Designing a minibinder against a Vibrio HEPN family nuclease

The site on this nuclease posed a mixed chemical problem: a helical surface where glycines and hydrophobic side chains lay beside both acidic and basic ones. A binder had to cover the greasy parts without stranding the polar groups. All structures and outcomes here came from computational prediction, with no laboratory measurement.

Target sequence: MHNLKKIPMGCIGNMGVISCLKGTDEFNKACIAAPKLLGFENSEQNEWPFFNQSWGAYLLYCLIVVPKELYELDPEGDFYKELKRKNVMRHFEIHAESNSFSDKPDYHFRSMRNSVSHVNYSLDNSDLFEMWDHKPGQPNNRHWHVSIKHDDMQKFFVELAECLVPYFK

Starting binder: MKERSEEQQKEQMLKILRLMRQLLDKADEEGRKRLSKEEGDAVLELFILFFNGESDEVFDAVLKKAKEKHGV

The two are predicted to dock like this:
């Protein structure tokens, strides 16, 4: 099963390519052209405005949900220990976390997977990406609630990718 | 006819990711939000070599030049 399990590696490659293209003349021309190609005749939208926010959501799905679903990551295994050793959660501001489960190595990654899968995140703030998790039927009781600056997300994704590489198929 | 082992592929990817992290740390120190164009081009070249199945000899040589040029 080589095609689906290669999605995280391909996503990391796409992340690298997009990072290298941002700021180039070619990238800027494409962003200017996209509204016209999509039929936005009003010139008030001079360029494609959603890449960073949608890009973050895309990366979260490909680098958290897909590996959690396909790689059978051992809750007591080296993947989660490495996430803790790299302290990948330092990029986030933690607004809520479970006192009884916050020491478990897989707590934050599992909470992120739940957050992304249930679309429990907000793109309303142009500077922050906000995520949460709650039990079904308890939307006002967020046991896990974090935010991250958009500018810090690329470092987080690079560090997460480093932890995933041993499990690539 | 020359192929990388699975272990060599994984190690090449780790090297690219470490370079990206080091360059992003340097950008932070310089007050930038993004890699410079030259830094991005170096990372892109390594991804191209990786996806084209390049040998460790060529890959590591290009990586070494990138690290020297950008002070990481």
């Amino acid at each position: 099963m080589h095609n689906l399990k290669k999605i995280p590696m391909g996503c990391i490659g796409n992340m690298g390519v997009i990072s290298c293209l941002k700021g180039t003349d070619e990238f800027n021309k494409a962003c200017i052209a996209a509204p016209k190609l999509l039929g936005f005749e009003n010139s008030e939208q001079n360029e494609w405005p959603f890449f960073n926010q949608s890009w973050g959501a895309y990366l979260l799905y490909c680098l958290i949900v897909v590996p959690k679903e396909l790689y059978e990551l051992d809750p007591e295994g080296d993947f989660y220990k490495e996430l803790k050793r790299k302290n990948v959660m330092r990029h986030f501001e933690i607004h809520a976390e479970s006192n009884s489960f916050s020491d478990k190595p897989d707590y934050h990654f599992r909470s992120m997977r739940n957050s992304v899968s249930h679309v429990n995140y907000s793109l309303d703030n142009s500077d922050l990406f906000e995520m949460w998790d709650h039990k079904p039927g308890q939307p006002n009781n967020r046991h896990w609630h974090v935010s991250i600056k958009h500018d810090d997300m690329q470092k987080f994704f690079v560090e997460l990718a480093e932890c995933l590489v041993p499990y690539f198929k | 006819m020359k192929e990388r082992s699975e272990e060599q592929q994984k190690e090449q990817m780790l090297k690219i990711l470490r370079l990206m992290r080091q360059l992003l740390d340097k950008a932070d120190e310089e007050g930038r939000k993004r890699l410079s164009k030259e830094e991005g081009d170096a990372v892109l070249e390594l991804f191209i070599l990786f996806f084209n199945g390049e040998s460790d000899e060529v890959f590591d040589a290009v990586l070494k030049k990138a690290k020297e040029k950008h002070g990481v």

Edits were made to the binder, and each candidate was compared with the template, the best design up to that point.

In terms of predicted binding, Gly40Ile/Phe50Met made the binder far inferior to the template. In helix 2, Gly40 had grazed target Cys20 and Phe50 had rested against target Met9. The candidate could not be placed reliably on the target, so neither edit could be singled out.

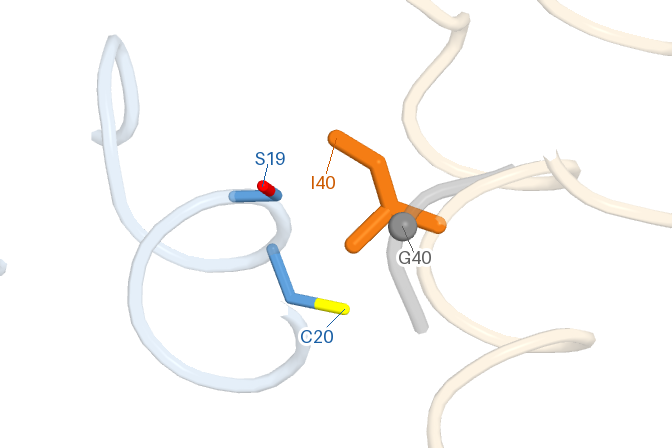
Gly40Ile near target Ser19 and Cys20, with the old side chain in gray, the new one in orange and target residues in blue. These views use one predicted model apiece and draw its polar contacts as dashes; the discussion ignores those that don't recur across predictions.

The Phe47Trp candidate outperformed the template in modelled binding. Both rings lay against target Ile12, Gly13 and Gly16 from helix 2. Glycines leave a helix's backbone exposed, and the broader indole probably covered that flat patch better. Binder Met13 also gained target Phe168, while binder Phe50 left target Met9. This became the template.

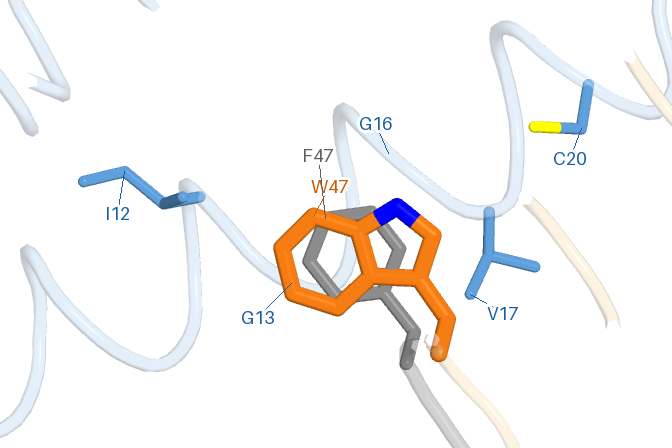
Phe47Trp with target Ile12, Gly13, Gly16, Val17 and Cys20.

With Lys10Gln/Gln12Tyr, the binder was predicted to associate far less readily. In helix 1, Lys10 had lain against target Val165 and Phe168 and hydrogen-bonded to the backbone of target Pro166 and Phe168. Glutamine kept only Val165. Binder position 12 had no lasting contact either way, and this candidate could not apportion the loss.

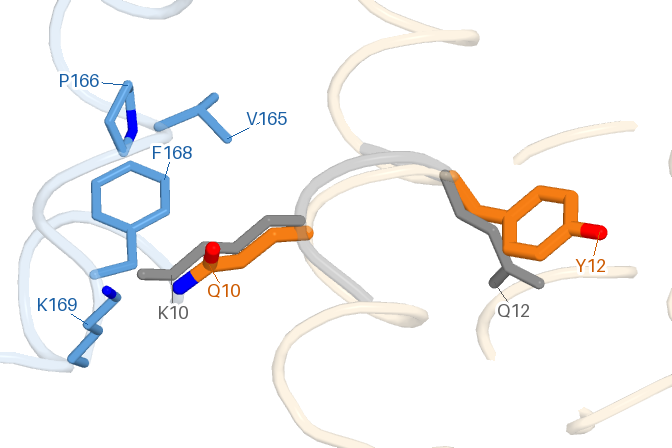
Lys10Gln/Gln12Tyr with target Val165, Pro166 and Phe168.

The computed affinity of Leu24Asn/Val43Ile was about the same as the template's. In helix 1, Asn24 traded leucine's packing on target Gln154 for a hydrogen bond and stayed against target Lys155. Ile43, like valine, touched target Cys20. Salt bridges from binder Asp25 to target Lys155 and binder Lys33 to target Asp152 disappeared, perhaps offsetting the new bond.

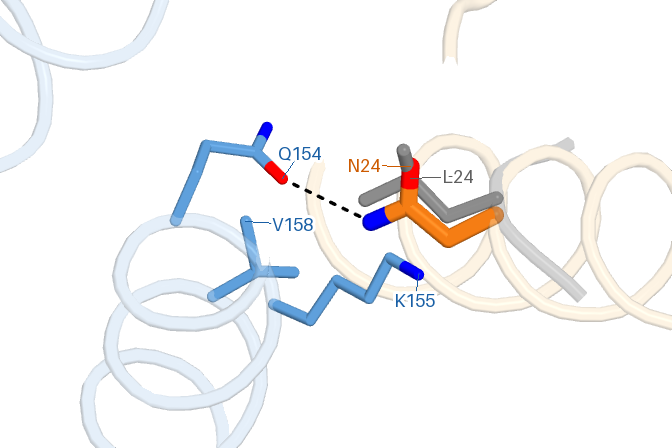
Leu24Asn with target Gln154, Lys155 and Val158.

Leu24Asn/Arg34Leu/His70Phe left predicted binding on par with the template. Asn24 brought the same bond and the same losses. Replacing loop residue Arg34 removed a salt bridge to target Asp151 but also a like charge near target Lys22, changes that may have cancelled. Position 70, in helix 3, stayed clear of the target.

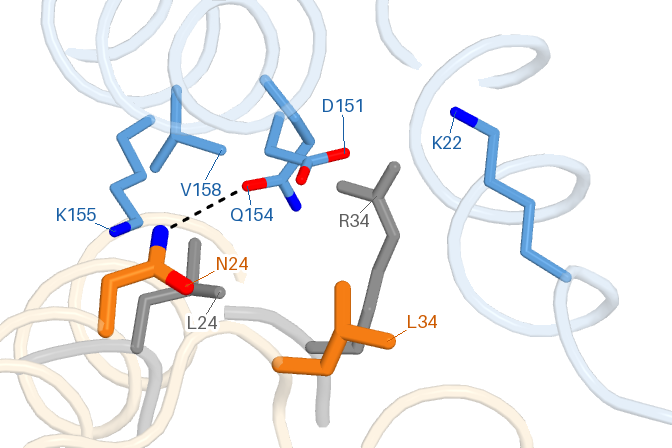
Leu24Asn/Arg34Leu with target Lys22, Asp151, Gln154 and Lys155.

The modelled binding of Leu24Asn/Gly40Lys surpassed the template's. Asn24 behaved as before. Where glycine had only brushed target Cys20, Lys40 lay against it and hydrogen-bonded to the backbone of target Lys22, a suitable use of a long hydrocarbon stem with a polar tip. Since the earlier Asn24 candidates had tied, lysine was the likelier contributor, though it was not tested alone. Both edits were carried forward.

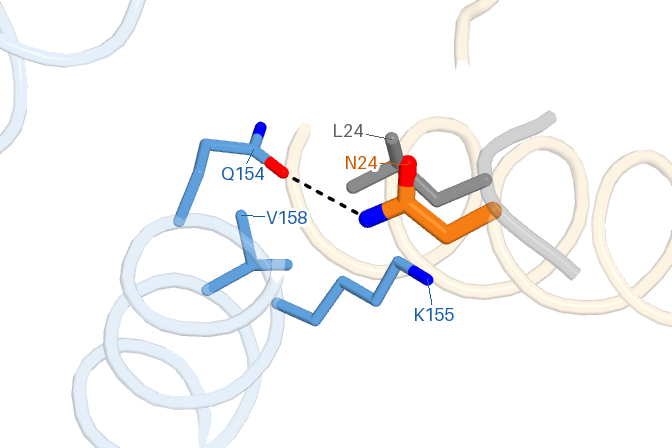
Leu24Asn with target Gln154, Lys155 and Val158.

Met13Tyr/Leu44Asn/Trp47Tyr was expected to associate far less readily than the template. Tyr13 kept target Met9 and Ile12, adding a bond to the Met9 backbone, but lost methionine's reach to target Val165 and Phe168. Asn44 gave up target Val17 and hydrogen-bonded to target Ser19. Tyr47 retained only target Gly16 from tryptophan's patch, and binder Lys40 lost its hold. The new polar bonds apparently could not repay so much lost packing.

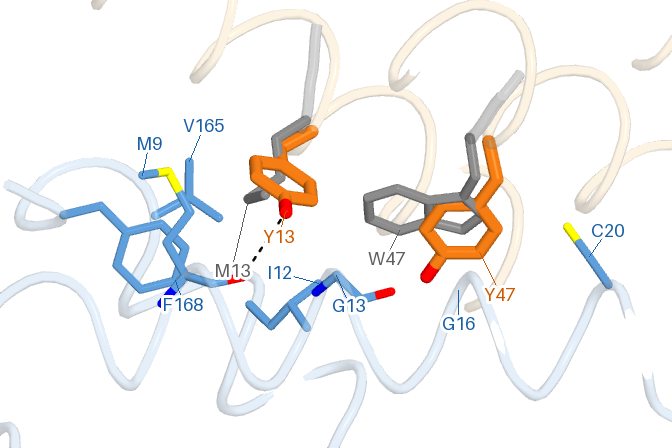
Met13Tyr/Trp47Tyr with target Met9, Ile12, Gly13, Gly16, Val165 and Phe168.

For Gln9Glu/Met20His/Glu29Ala, all in helix 1, computed affinity was higher. His20 preserved methionine's contact with target Val158 and added a hydrogen bond to target Gln154, as an imidazole can both pack and bond. Glu9 came only marginally into contact with target Met9, and position 29 stayed off the interface. Histidine was the plausible cause, though not isolated, and all three edits entered the template.

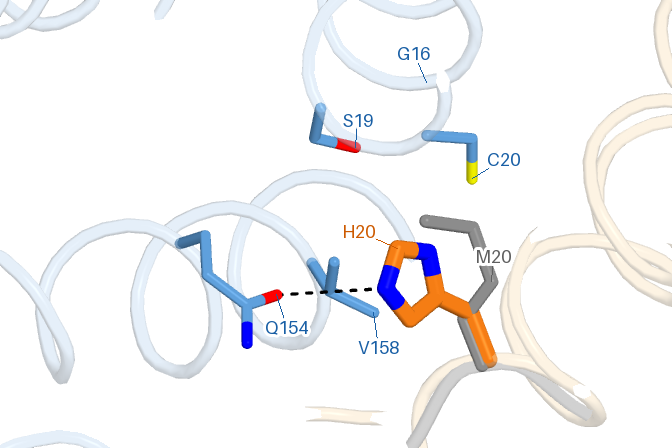
Met20His with target Cys20, Gln154 and Val158.

Leu14Lys/His20Pro/Lys33Tyr made predicted binding far inferior. No dependable complex emerged. Leu14 had covered target Glu162 and Val165, His20 had engaged target Gln154 and Val158, and Lys33 had only skimmed the surface. Proline within a helix or a charge against valine could each have been damaging.

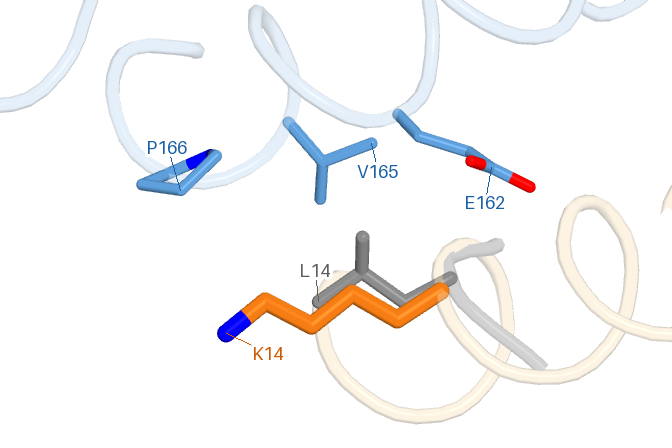
Leu14Lys with target Glu162, Val165 and Pro166.

The modelled binding of Lys10Gln/Arg18Ser roughly paralleled the template's. Gln10 again lost target Phe168. Ser18, in helix 1, gave up arginine's salt bridge to target Glu162, while binder Arg21 settled against that glutamate, possibly compensating. Glutamine's tolerance here cast suspicion on Gln12Tyr in the earlier pair, although the template had changed and the contacts offered no explanation.

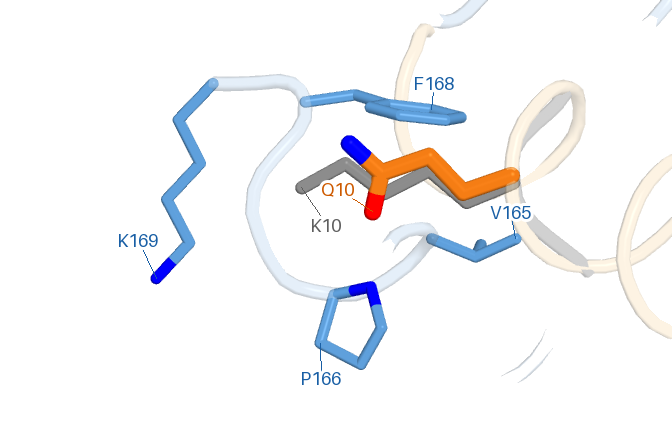
Lys10Gln with target Val165, Pro166 and Phe168.

Leu44Ser was predicted to associate about as readily as the template. This helix 2 position exchanged packing on target Val17 for hydrogen bonds to target Ser19. Binder Lys40 and Val43 lost their packing on target Cys20, while smaller gains appeared elsewhere. Asparagine had made a similar exchange, so its candidate's large drop more likely involved the tyrosines.

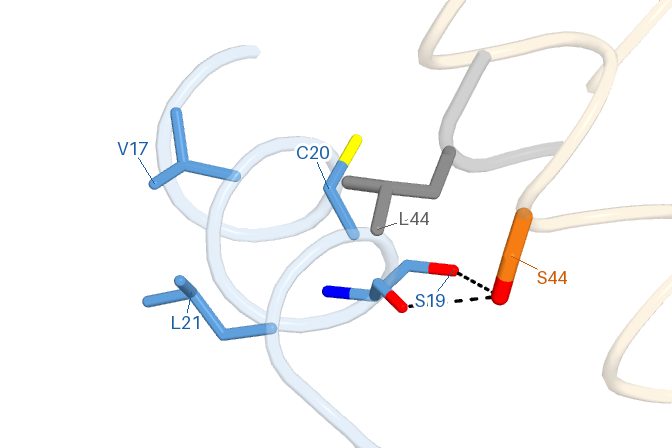
Leu44Ser with target Val17, Ser19 and Cys20.

With Asn24Gln, computed affinity was lower. Glutamine lay against target Lys155 and Val158 but lost the hydrogen bond to target Gln154, as did binder His20. The extra methylene probably misplaced the amide and disturbed the neighboring histidine.

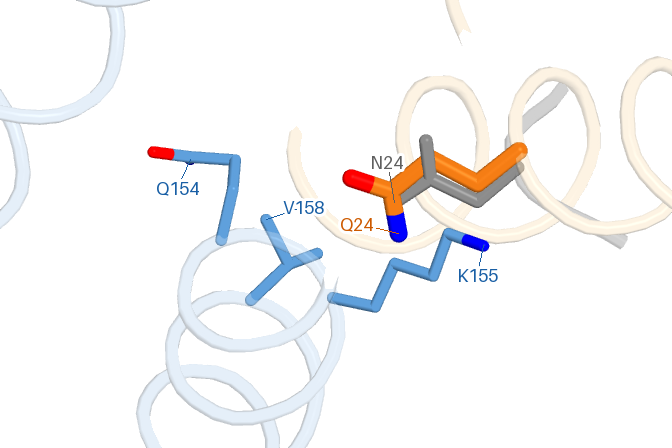
Asn24Gln with target Gln154, Lys155 and Val158.

Phe51Met kept predicted binding level with the template. Both side chains covered target Gly13 and Val17 from helix 2, suggesting that hydrophobic bulk sufficed there without a ring.

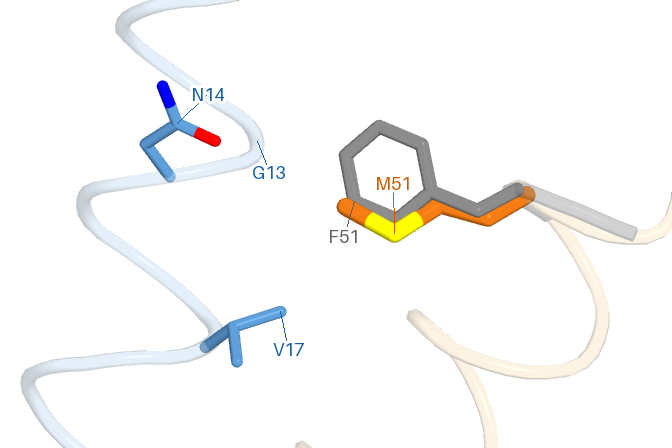
Phe51Met with target Gly13, Asn14 and Val17.

The Met1Gly candidate's modelled binding approximately matched the template's. Neither residue at the binder's N-terminus made lasting contact with the target.

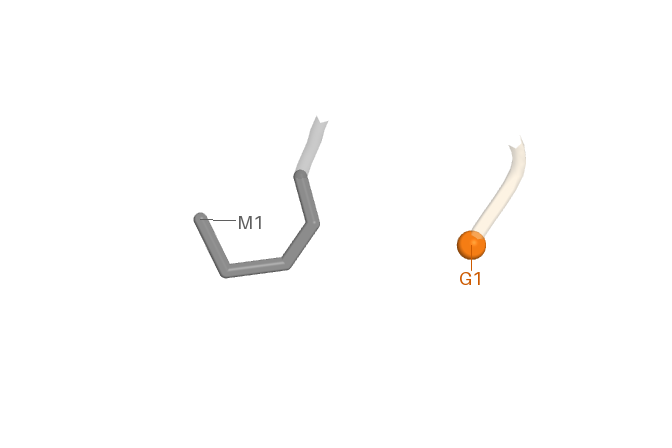
Met1Gly, with the old binder laid onto the new pose and no target residue near enough to draw.

Lys10Gln/Glu11Asp/Lys33Arg was expected to associate about as readily as the template. Gln10 again kept only target Val165, and position 11 remained out of contact. In the loop, Arg33 turned lysine's glancing contact into a salt bridge with target Asp151, but binder Arg18 lost its bridge to target Glu162, perhaps evening the balance.

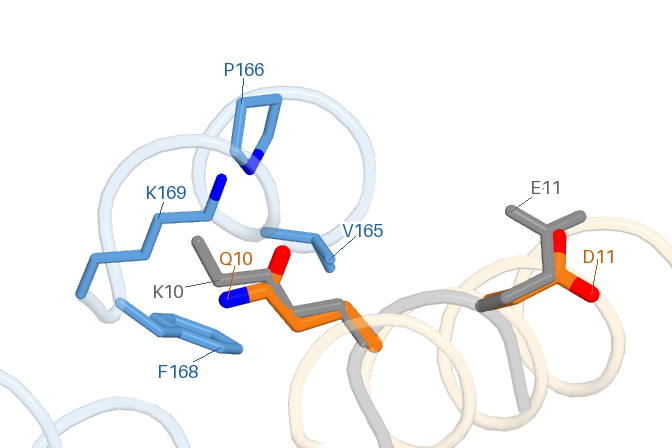
Lys10Gln/Glu11Asp with target Val165, Pro166 and Phe168.

The computed affinity of Arg34Leu/Lys37Arg was essentially unchanged. Leu34 surrendered the salt bridge to target Asp151. In helix 2, Arg37 reached the backbone of target Cys20 and Lys22, which lysine had not, so one polar anchor may have replaced another.

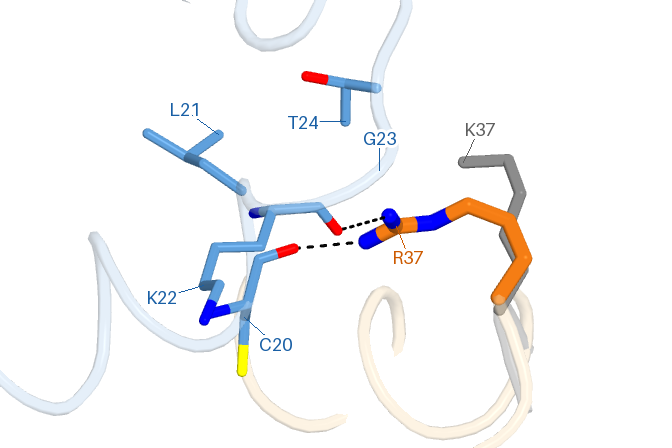
Lys37Arg with target Cys20, Leu21 and Lys22.

The best design overall carried Gln9Glu/Met20His/Leu24Asn/Glu29Ala/Gly40Lys/Phe47Trp. Its interface was modelled with confidence, and its predicted binding was far better than the starting design's.

Final binder: MKERSEEQEKEQMLKILRLHRQLNDKADAEGRKRLSKEEKDAVLELWILFFNGESDEVFDAVLKKAKEKHGV

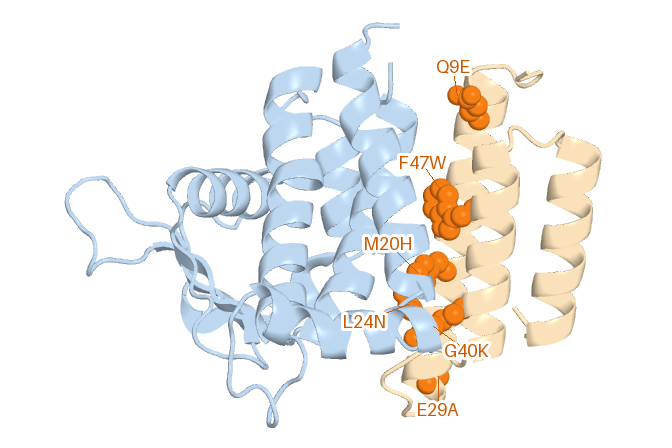
The final complex, with the target in pale blue, the binder in pale orange and side chains that differ from the start as orange spheres.

For this target, the predictions favored a hydrophobic center with polar groups of the right reach around it. Binder position 47 preferred a broad aromatic, tryptophan, over target Gly13 and Gly16. Binder Met13, Leu14 and Leu17 supplied nonpolar cover around target Ile12, Ala161 and Val165. Binder His20 and Asn24 suited target Gln154, and a long hydrogen-bond donor at binder position 40 suited target Cys20 and the Lys22 backbone. Binder position 51 accepted methionine, position 44 accepted serine, and individual peripheral salt bridges appeared exchangeable.

The predictions argued against lengthening binder Asn24 to glutamine. They also disfavored, with blame shared among simultaneous edits, tyrosines at binder positions 12, 13 and 47, lysine at 14 with proline at 20, and isoleucine at 40 with methionine at 50.